The target was a metallopeptidase family protein from a Clostridiaceae bacterium.

Target sequence: MSFPDYETIQEWLGEELEALPEAFFEGLNLGVVLMETIQYHEKSRPESPLFILGQYQRSGIGAQIVIYYGSFRAAYRGYSEERIREELRGTLRHEFRHHMEIRSGFRDLEEEDAYYLAKYEERFREHE

Starting antibody Fv, with VH and VL each numbered sequentially: VH: EVQLLESGGGLVQPGGSLRLSCAASGFTVNNTNMNWVRQAPGKGLEWVSSIPALGIKKYYADSVKGRFTISRDNSKNTLYLQMNSLRAEDTAVYYCAGVNTEEEEWVWGQGTTVTVSS VL: DIQMTQSPSSLSASVGDRVTITCRSSQRIFEYLNWYQQKPGKAPKLLIFVVDELASGVPSRFRGSGSETDFTLTISGLQPEDSATYYCQQMKRMPWTFGGGTKVEIK

Predicted structure:
């Protein structure tokens, strides 16, 4: 099947995370993880599956971002590597936005961090 | 049953080296942030090092940066702390700590004792 | 690094007393503060996370409060088993520094 293996996706996500400002990770004590499983949306149907690609989780032990390898493979099998990397970045951006919003909104962000978030999101808008 | 078990502590001379191990059971070290925390005799807790679940960046307290290296071996489900150029002030009980996401709990090991003296 | 200042360093109180321990950070850490309990010869135990959320199995006599830079741990109705050293820890950013600890003794 035409889709990068788990280790390749892990490497690509690691590179994307290394490129983010450290301020993005404040309060994200459980970090970012790549799960091998497929995660289905609660409204998913067998004949027309809906995949959850990523999820921001806040629990009684901390905050975590989860990326689902199985969901990406199911959704983007046969896509180019460039397109798959774009979707990984987009998913990651979306989950980090949830994290930042939960952290008491933009008023509490350092001025420099707000600038970098805006520039990061601008890059993805140009490719939509 | 979730458990973290440290080993590899002992008596070592200043300038020596030790490698601590932290074997996990009941959860995997690959899918969570793992940490080393130490406590010198009669003193408080001090964070030493962290390794993220994903990504290559490793984190160290300034007091150990350049001397200690955190790592993990996914095939053995084990976290390591390589300690080089040991000093008397590194004498402490060393704990590993991580998260069991299934049970939503922090897990601490029992600790392993490192003594650095002439 | 974010410095965490705990006070008092020790206290002595009677069973049934209300005990308050304070923790102050050198910069804003918002809600990213944990409390740990440690008994002699044992590993630390998470007591409270994100300022005021009790960890599993922790009695309701423990209560956390505070915001930004000033935080408190309150024990209402002190029990003999609460004799321990208590630590705060900031979780805003690495290094995840601890307070110096507060030793609580029963009279």
């Amino acid at each position: 099947m035409s889709f990068p293996d788990y280790e390749t996706i892990q490497e690509w996500l690691g590179e994307e995370l290394e490129a983010l400002p450290e301020a993005f990770f404040e309060g994200l004590n459980l970090g970012v993880v790549l799960m091998e499983t497929i995660q289905y949306h609660e409204k998913s149907r067998p004949e027309s599956p809906l995949f959850i690609l990523g999820q921001y989780q806040r629990s009684g032990i901390g905050a975590q971002i989860v990326i689902y390898y199985g969901s990406f493979r199911a959704a983007y099998r046969g896509y180019s590597e460039e397109r798959i990397r774009e979707e990984l970045r987009g998913t990651l951006r979306h989950e980090f936005r949830h994290h930042m919003e939960i952290r008491s909104g933009f008023r509490d962000l350092e001025e420099e961090d707000a600038y970098y978030l805006a520039k990061y999101e601008e890059r993805f808008r140009e490719h939509e | 049953e979730v458990q973290l078990l440290e080993s590899g502590g002992g008596l070592v001379q200043p300038g020596g080296s030790l490698r601590l191990s932290c074997a996990a059971s009941g959860f995997t070290v690959n899918n969570t942030n793992m940490n080393w925390v130490r406590q010198a005799p009669g003193k408080g807790l001090e964070w030493v090092s962290s390794i993220p679940a994903l990504g290559i960046k490793k984190y160290y307290a300034d007091s150990v940066k350049g001397r200690f290296t955190i790592s993990r071996d996914n095939s053995k489900n084990t976290l390591y702390l390589q300690m080089n150029s040991l000093r008397a002030e590194d004498t402490a009980v060393y704990y590993c700590a991580g998260v069991n996401t299934e049970e939503e709990e922090w897990v601490w090991g029992q600790g392993t004792t490192v003594t650095v003296s002439s | 690094d974010i410095q965490m200042t705990q006070s008092p360093s020790s206290l002595s109180a009677s069973v049934g007393d209300r005990v308050t321990i304070t923790c102050r950070s050198s910069q804003r850490i918002f809600e990213y503060l944990n409390w740990y309990q440690q008994k002699p010869g044992k590993a630390p135990k998470l007591l409270i996370f994100v300022v005021d959320e009790l960890a599993s199995g922790v009695p309701s006599r423990f209560r956390g409060s505070g915001s930004e830079t000033d935080f408190t741990l309150t024990i209402s109705g002190l029990q003999p088993e609460d004799s321990a050293t208590y630590y705060c820890q900031q979780m805003k950013r690495m290094p995840w520094t601890f307070g110096g600890g507060t030793k609580v003794e029963i009279k």

All structures and changes in binding were computed predictions, and none was checked by measurement.

The first variant combined VH L54F with VL F30L. VH L54, in CDR-H2, lay against target Q10, L13, L17 and V32 to L34, with a backbone hydrogen bond to V32. VL F30, in CDR-L1, had no stable contact. The predicted binding call was a large loss, so the starting design remained the template. No reliable pose emerged, though phenylalanine may have been too bulky for the site between helix and strand.

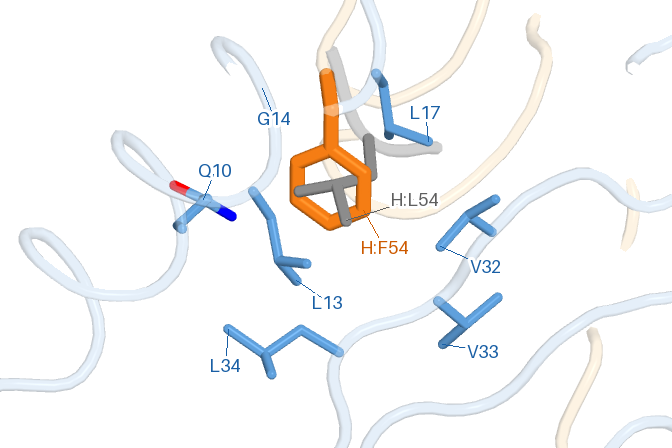
VH L54F near target L13, L17 and V32, with the old side chain gray, the new one orange and target residues blue. These views use one predicted model apiece and draw its polar contacts as dashes; a bond that most other predictions lack is treated as absent in the text.

VL Y32G/R93H changed a CDR-L1 tyrosine that rested on target G27 and a CDR-L3 arginine that grazed target E26. According to the structural model, the pair decreased binding, and it was dropped. The complex could not be placed with confidence, but losing the ring over G27 was a plausible cost.

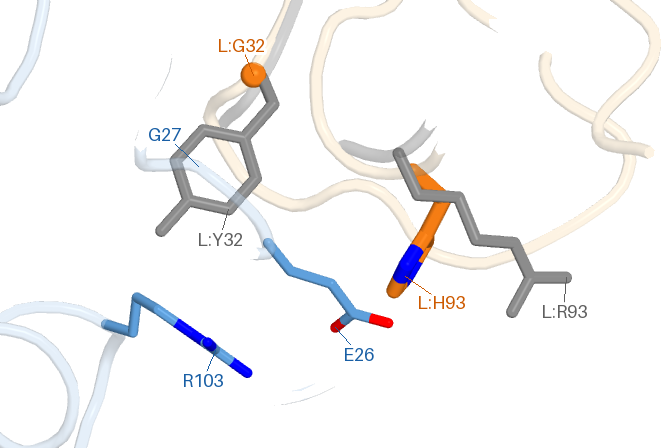
VL Y32G/R93H laid onto the template's pose, beside target E26, G27 and R103.

VH E105Y, at a CDR-H3 position that brushed target I61, came with VL Y32F, again over target G27. Compared with the template, the variant produced far looser predicted binding and was discarded. Without a dependable pose, the cause stayed unclear. Both variants replacing VL Y32 had lost ground, although each carried another mutation.

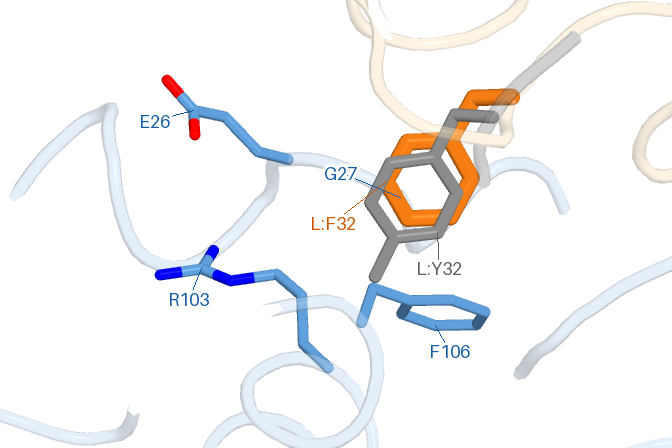
VL Y32F with target E26, G27, R103 and F106.

VH G55E/I56M altered CDR-H2, where the glycine skimmed target G14 and E18, and the isoleucine met E18 through packing and a backbone hydrogen bond. With these mutations, modelled binding weakened, and the template stood. The new residues only grazed target F25 and E18, respectively. VH K57 also lost its backbone bond to target E18, and VL E31 its salt bridge to target R58. An added negative charge may have suited this acidic helix poorly.

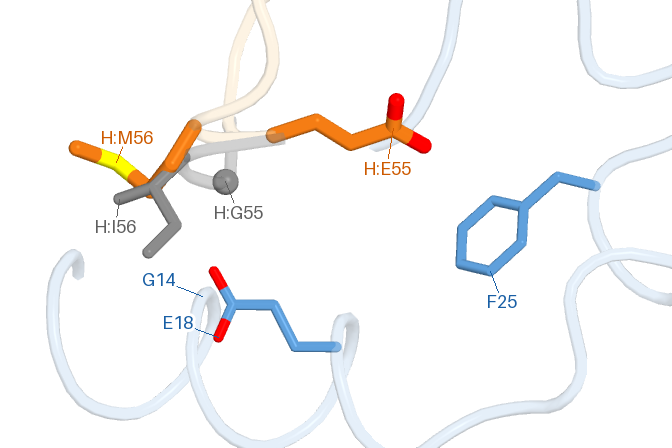
VH G55E/I56M with target G14, E18 and F25.

VL E53N/K92F replaced a CDR-L2 glutamate with no lasting contact and a CDR-L3 lysine that leaned on target E26 and bonded backbone to backbone with G27. The prediction read as a gain in affinity, and this variant became the template. VL F92 kept the bond and covered both target residues, VL N53 lightly touched target G60, and VL V50 gained contact with target I61. The ring probably suited the flat backbone surface exposed at a glycine, though the mutations were not separated.

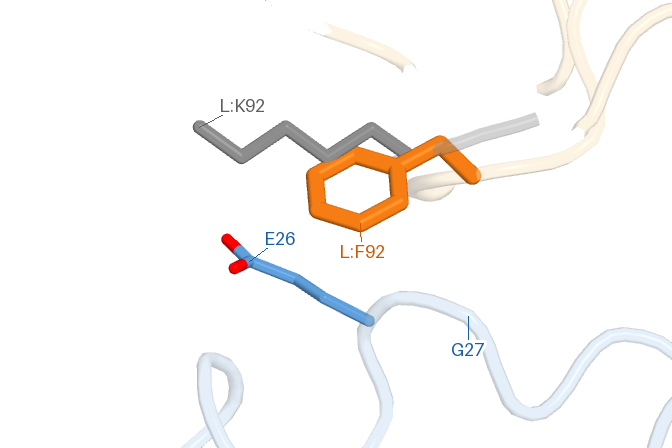
VL K92F with target E26 and G27.

VH N31H was paired with VL F30E. The CDR-H1 asparagine had only glancing contacts with target Y6, V33 to M35 and Q64, while the phenylalanine had no steady partner. The computed call was a gain, and both were carried forward. VH H31 settled against target V33 and M35 and hydrogen-bonded to E36, while VL E30 formed a salt bridge with target R103. VL Y32 and F92 added contacts with target N29 and R103, respectively. Either new polar pairing could have contributed.

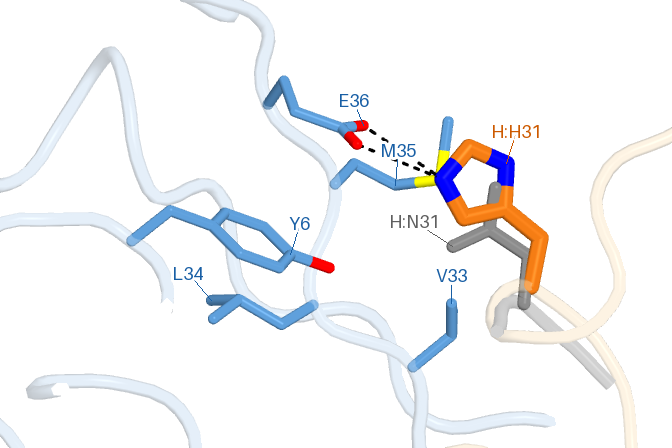
VH N31H with target Y6, V33, M35 and E36.

VH N30H/L54V changed a CDR-H1 asparagine, then hydrogen-bonded to target Y6, and the leucine between the target's helix and strand. The model indicated increased binding, making this the new template. VH H30 rested on target Y6 and hydrogen-bonded to E36. VH V54 kept the leucine's contacts except target Q10, which now bonded to the backbone of VH A53. A further partner for E36, an easier fit for the smaller valine, or both may have helped.

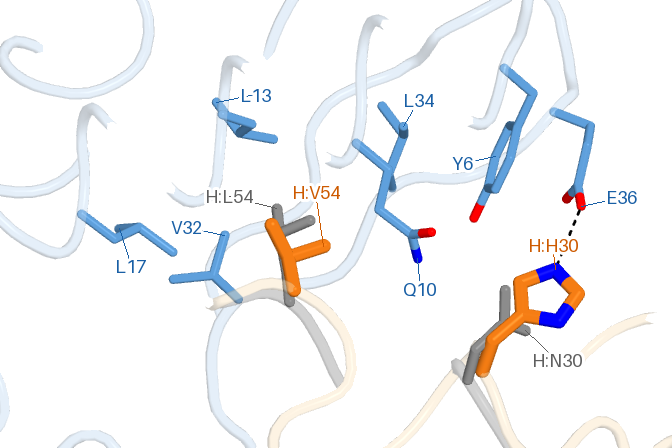
VH N30H/L54V with target Y6, Q10, L13, L17, V32 and E36.

VH G55M accompanied VL N53T. The glycine barely reached target G14 and L17, whereas the asparagine by now sat against target G60 and hydrogen-bonded to its backbone. Predicted binding was about equivalent to the template's, and neither mutation was kept. VL T53 preserved both interactions, as a small polar residue could. VH M55 packed against target L17 and F25, but VH V54 lost its backbone bond to target V32, perhaps cancelling the benefit.

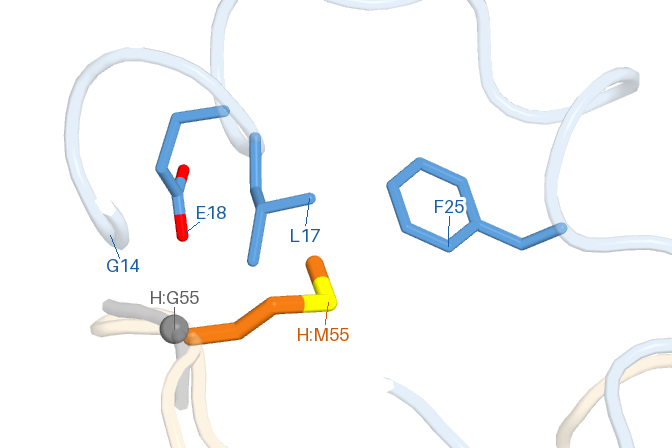
VH G55M with target G14, L17, E18 and F25.

VH H30M/G55Y replaced the histidine engaging target Y6 and E36, and the same glycine near target G14 and L17. With this pair, binding was predicted to weaken, so the template was retained. VH M30 still met Y6 but could not supply the bond to E36, and VH Y55 merely brushed G14. VH I56 also came away from target E15, and VL Y32 from target N29. The lost hydrogen bond probably mattered, with little return from the bulky tyrosine.

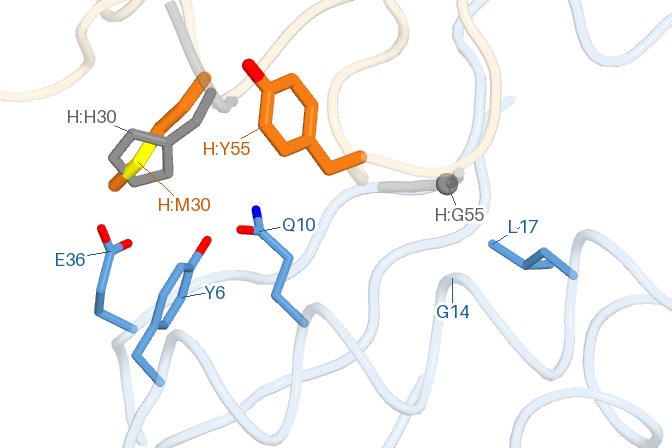
VH H30M/G55Y with target Y6, G14, L17 and E36.

VH V99M and VL M91T changed the two CDR3 loops, at residues contacting target L30 and N29, respectively. The prediction suggested no real difference in affinity, and the pair was not adopted. VH M99 still lay on L30, its extra length finding no new partner. VL T91 hardly reached N29, but VL W96 picked up that contact and may have compensated.

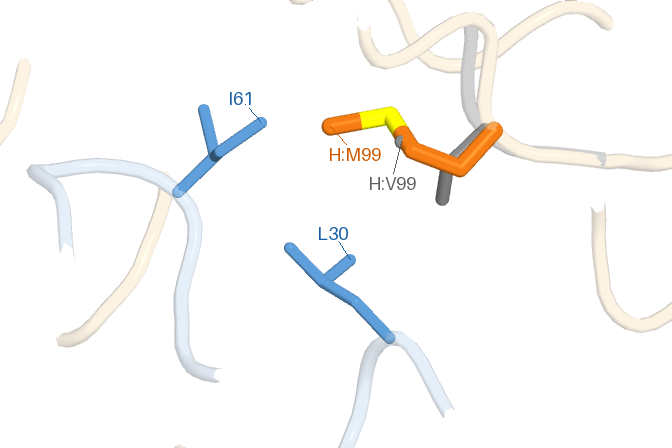
VH V99M with target L30 and I61.

VH T32L, at a CDR-H1 residue that grazed target V33, was combined with VL N53V, at the asparagine bonded to target G60. The modelled call was a loss, and the variant was set aside. VH L32 had no stable contact, and VH T101 lost its packing against target I61. VL V53 still touched G60 but lacked the hydrogen bond. Since threonine had preserved that bond, the missing polar group was a likely contributor.

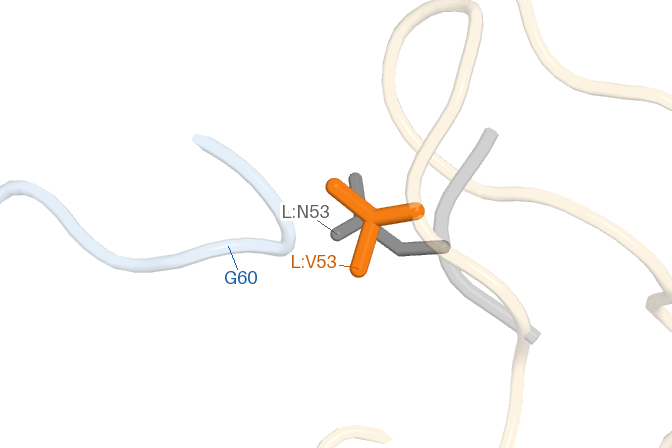
VL N53V with target G60.

VH H30A/V54L trimmed the histidine at target Y6 and E36 and restored leucine where valine met target L13, L17 and V32 to L34. According to the model, binding decreased, leaving the template unchanged. VH A30 scarcely touched Y6, and neither it nor VH H31 bonded to E36. VH L54 regained target Q10 without the backbone bond to V32, and VH I56 lost target E15. Leucine had made that backbone bond earlier, so the release of E36 seemed the simpler explanation.

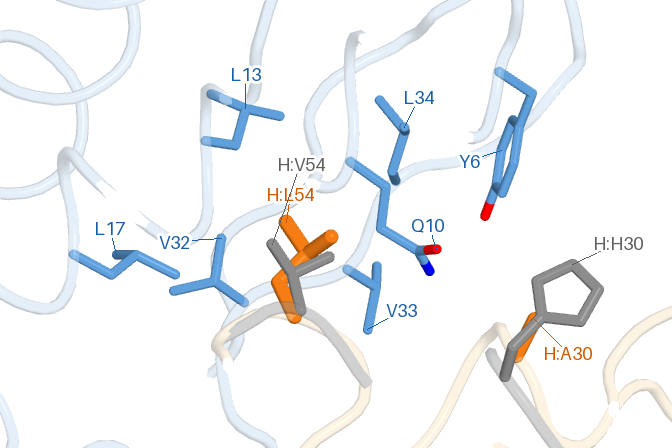
VH H30A/V54L with target Y6, Q10, L13, L17 and V32.

VH H30K/T101F exchanged the same histidine at target Y6 and E36, and a CDR-H3 threonine resting on target I61. Relative to the template, computed binding was roughly equivalent, and the variant was not kept. VH K30 retained Y6 and formed a salt bridge with E36. VH F101 spread across target L30, Q57, S59, I61 and Q64. Losses elsewhere may have offset this, including VH E104's contact with I61 and VL N53's bond to target G60.

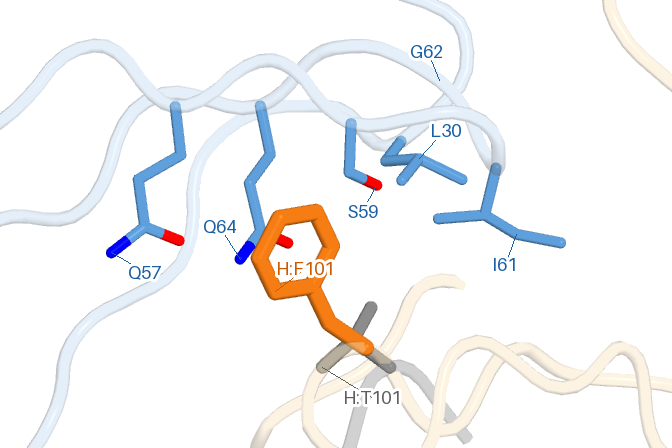
VH T101F with target L30, Q57, S59, I61 and Q64.

VH H30K/N33A repeated the lysine mutation beside target Y6 and E36 and shortened a CDR-H1 asparagine that by then only skimmed target N29 to G31. With both, predicted binding held about steady, and the template stayed. VH K30 again met Y6 and paired with E36, while VH A33 had no consistent contact. Lysine apparently could stand in for histidine, and the asparagine seemed to add little.

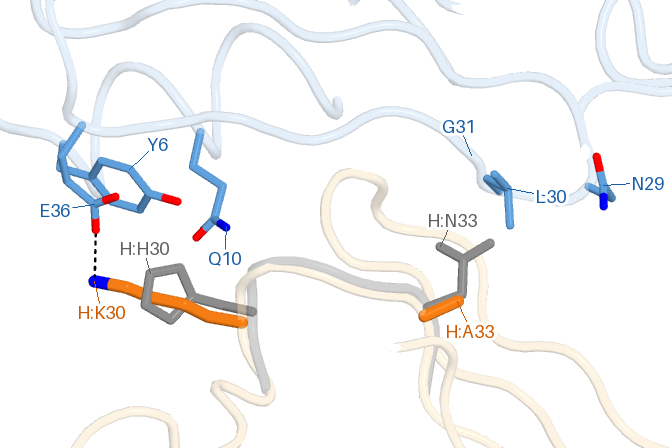
VH H30K/N33A with target Y6, N29, L30, G31 and E36.

The best design carried VH N30H/N31H/L54V and VL F30E/E53N/K92F. It was predicted to bind far better than the starting Fv, with a confidently modelled interface.

Final sequence: VH: EVQLLESGGGLVQPGGSLRLSCAASGFTVHHTNMNWVRQAPGKGLEWVSSIPAVGIKKYYADSVKGRFTISRDNSKNTLYLQMNSLRAEDTAVYYCAGVNTEEEEWVWGQGTTVTVSS VL: DIQMTQSPSSLSASVGDRVTITCRSSQRIEEYLNWYQQKPGKAPKLLIFVVDNLASGVPSRFRGSGSETDFTLTISGLQPEDSATYYCQQMFRMPWTFGGGTKVEIK

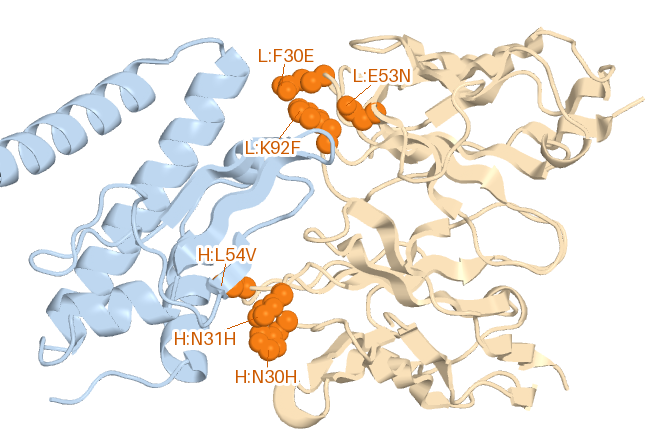
The final complex, with the target pale blue, the binder pale orange and side chains that differ from the start as orange spheres.

Because mutations came in pairs, the preferences of single positions remained inferences. The predictions favored hydrogen-bond donors facing target E36: histidine or lysine at VH 30, also covering target Y6, and histidine at VH 31. They favored a compact aliphatic residue at VH 54 against target L13, L17 and V32 to L34, aromatic rings at VL 32 and 92 over target G27, and a small polar residue at VL 53 for the backbone of target G60. Glutamates at VL 30 and 31 matched target R103 and R58, VH K57 matched target E22, and CDR-H3 joined VL F49 and V50 around target I61. The predictions disfavored variants with phenylalanine at VH 54, glutamate or tyrosine at VH 55, nonpolar residues at VH 30 or VL 53, or a replacement for VL Y32. Extra packing brought no predicted gain where existing hydrogen bonds were lost along the way.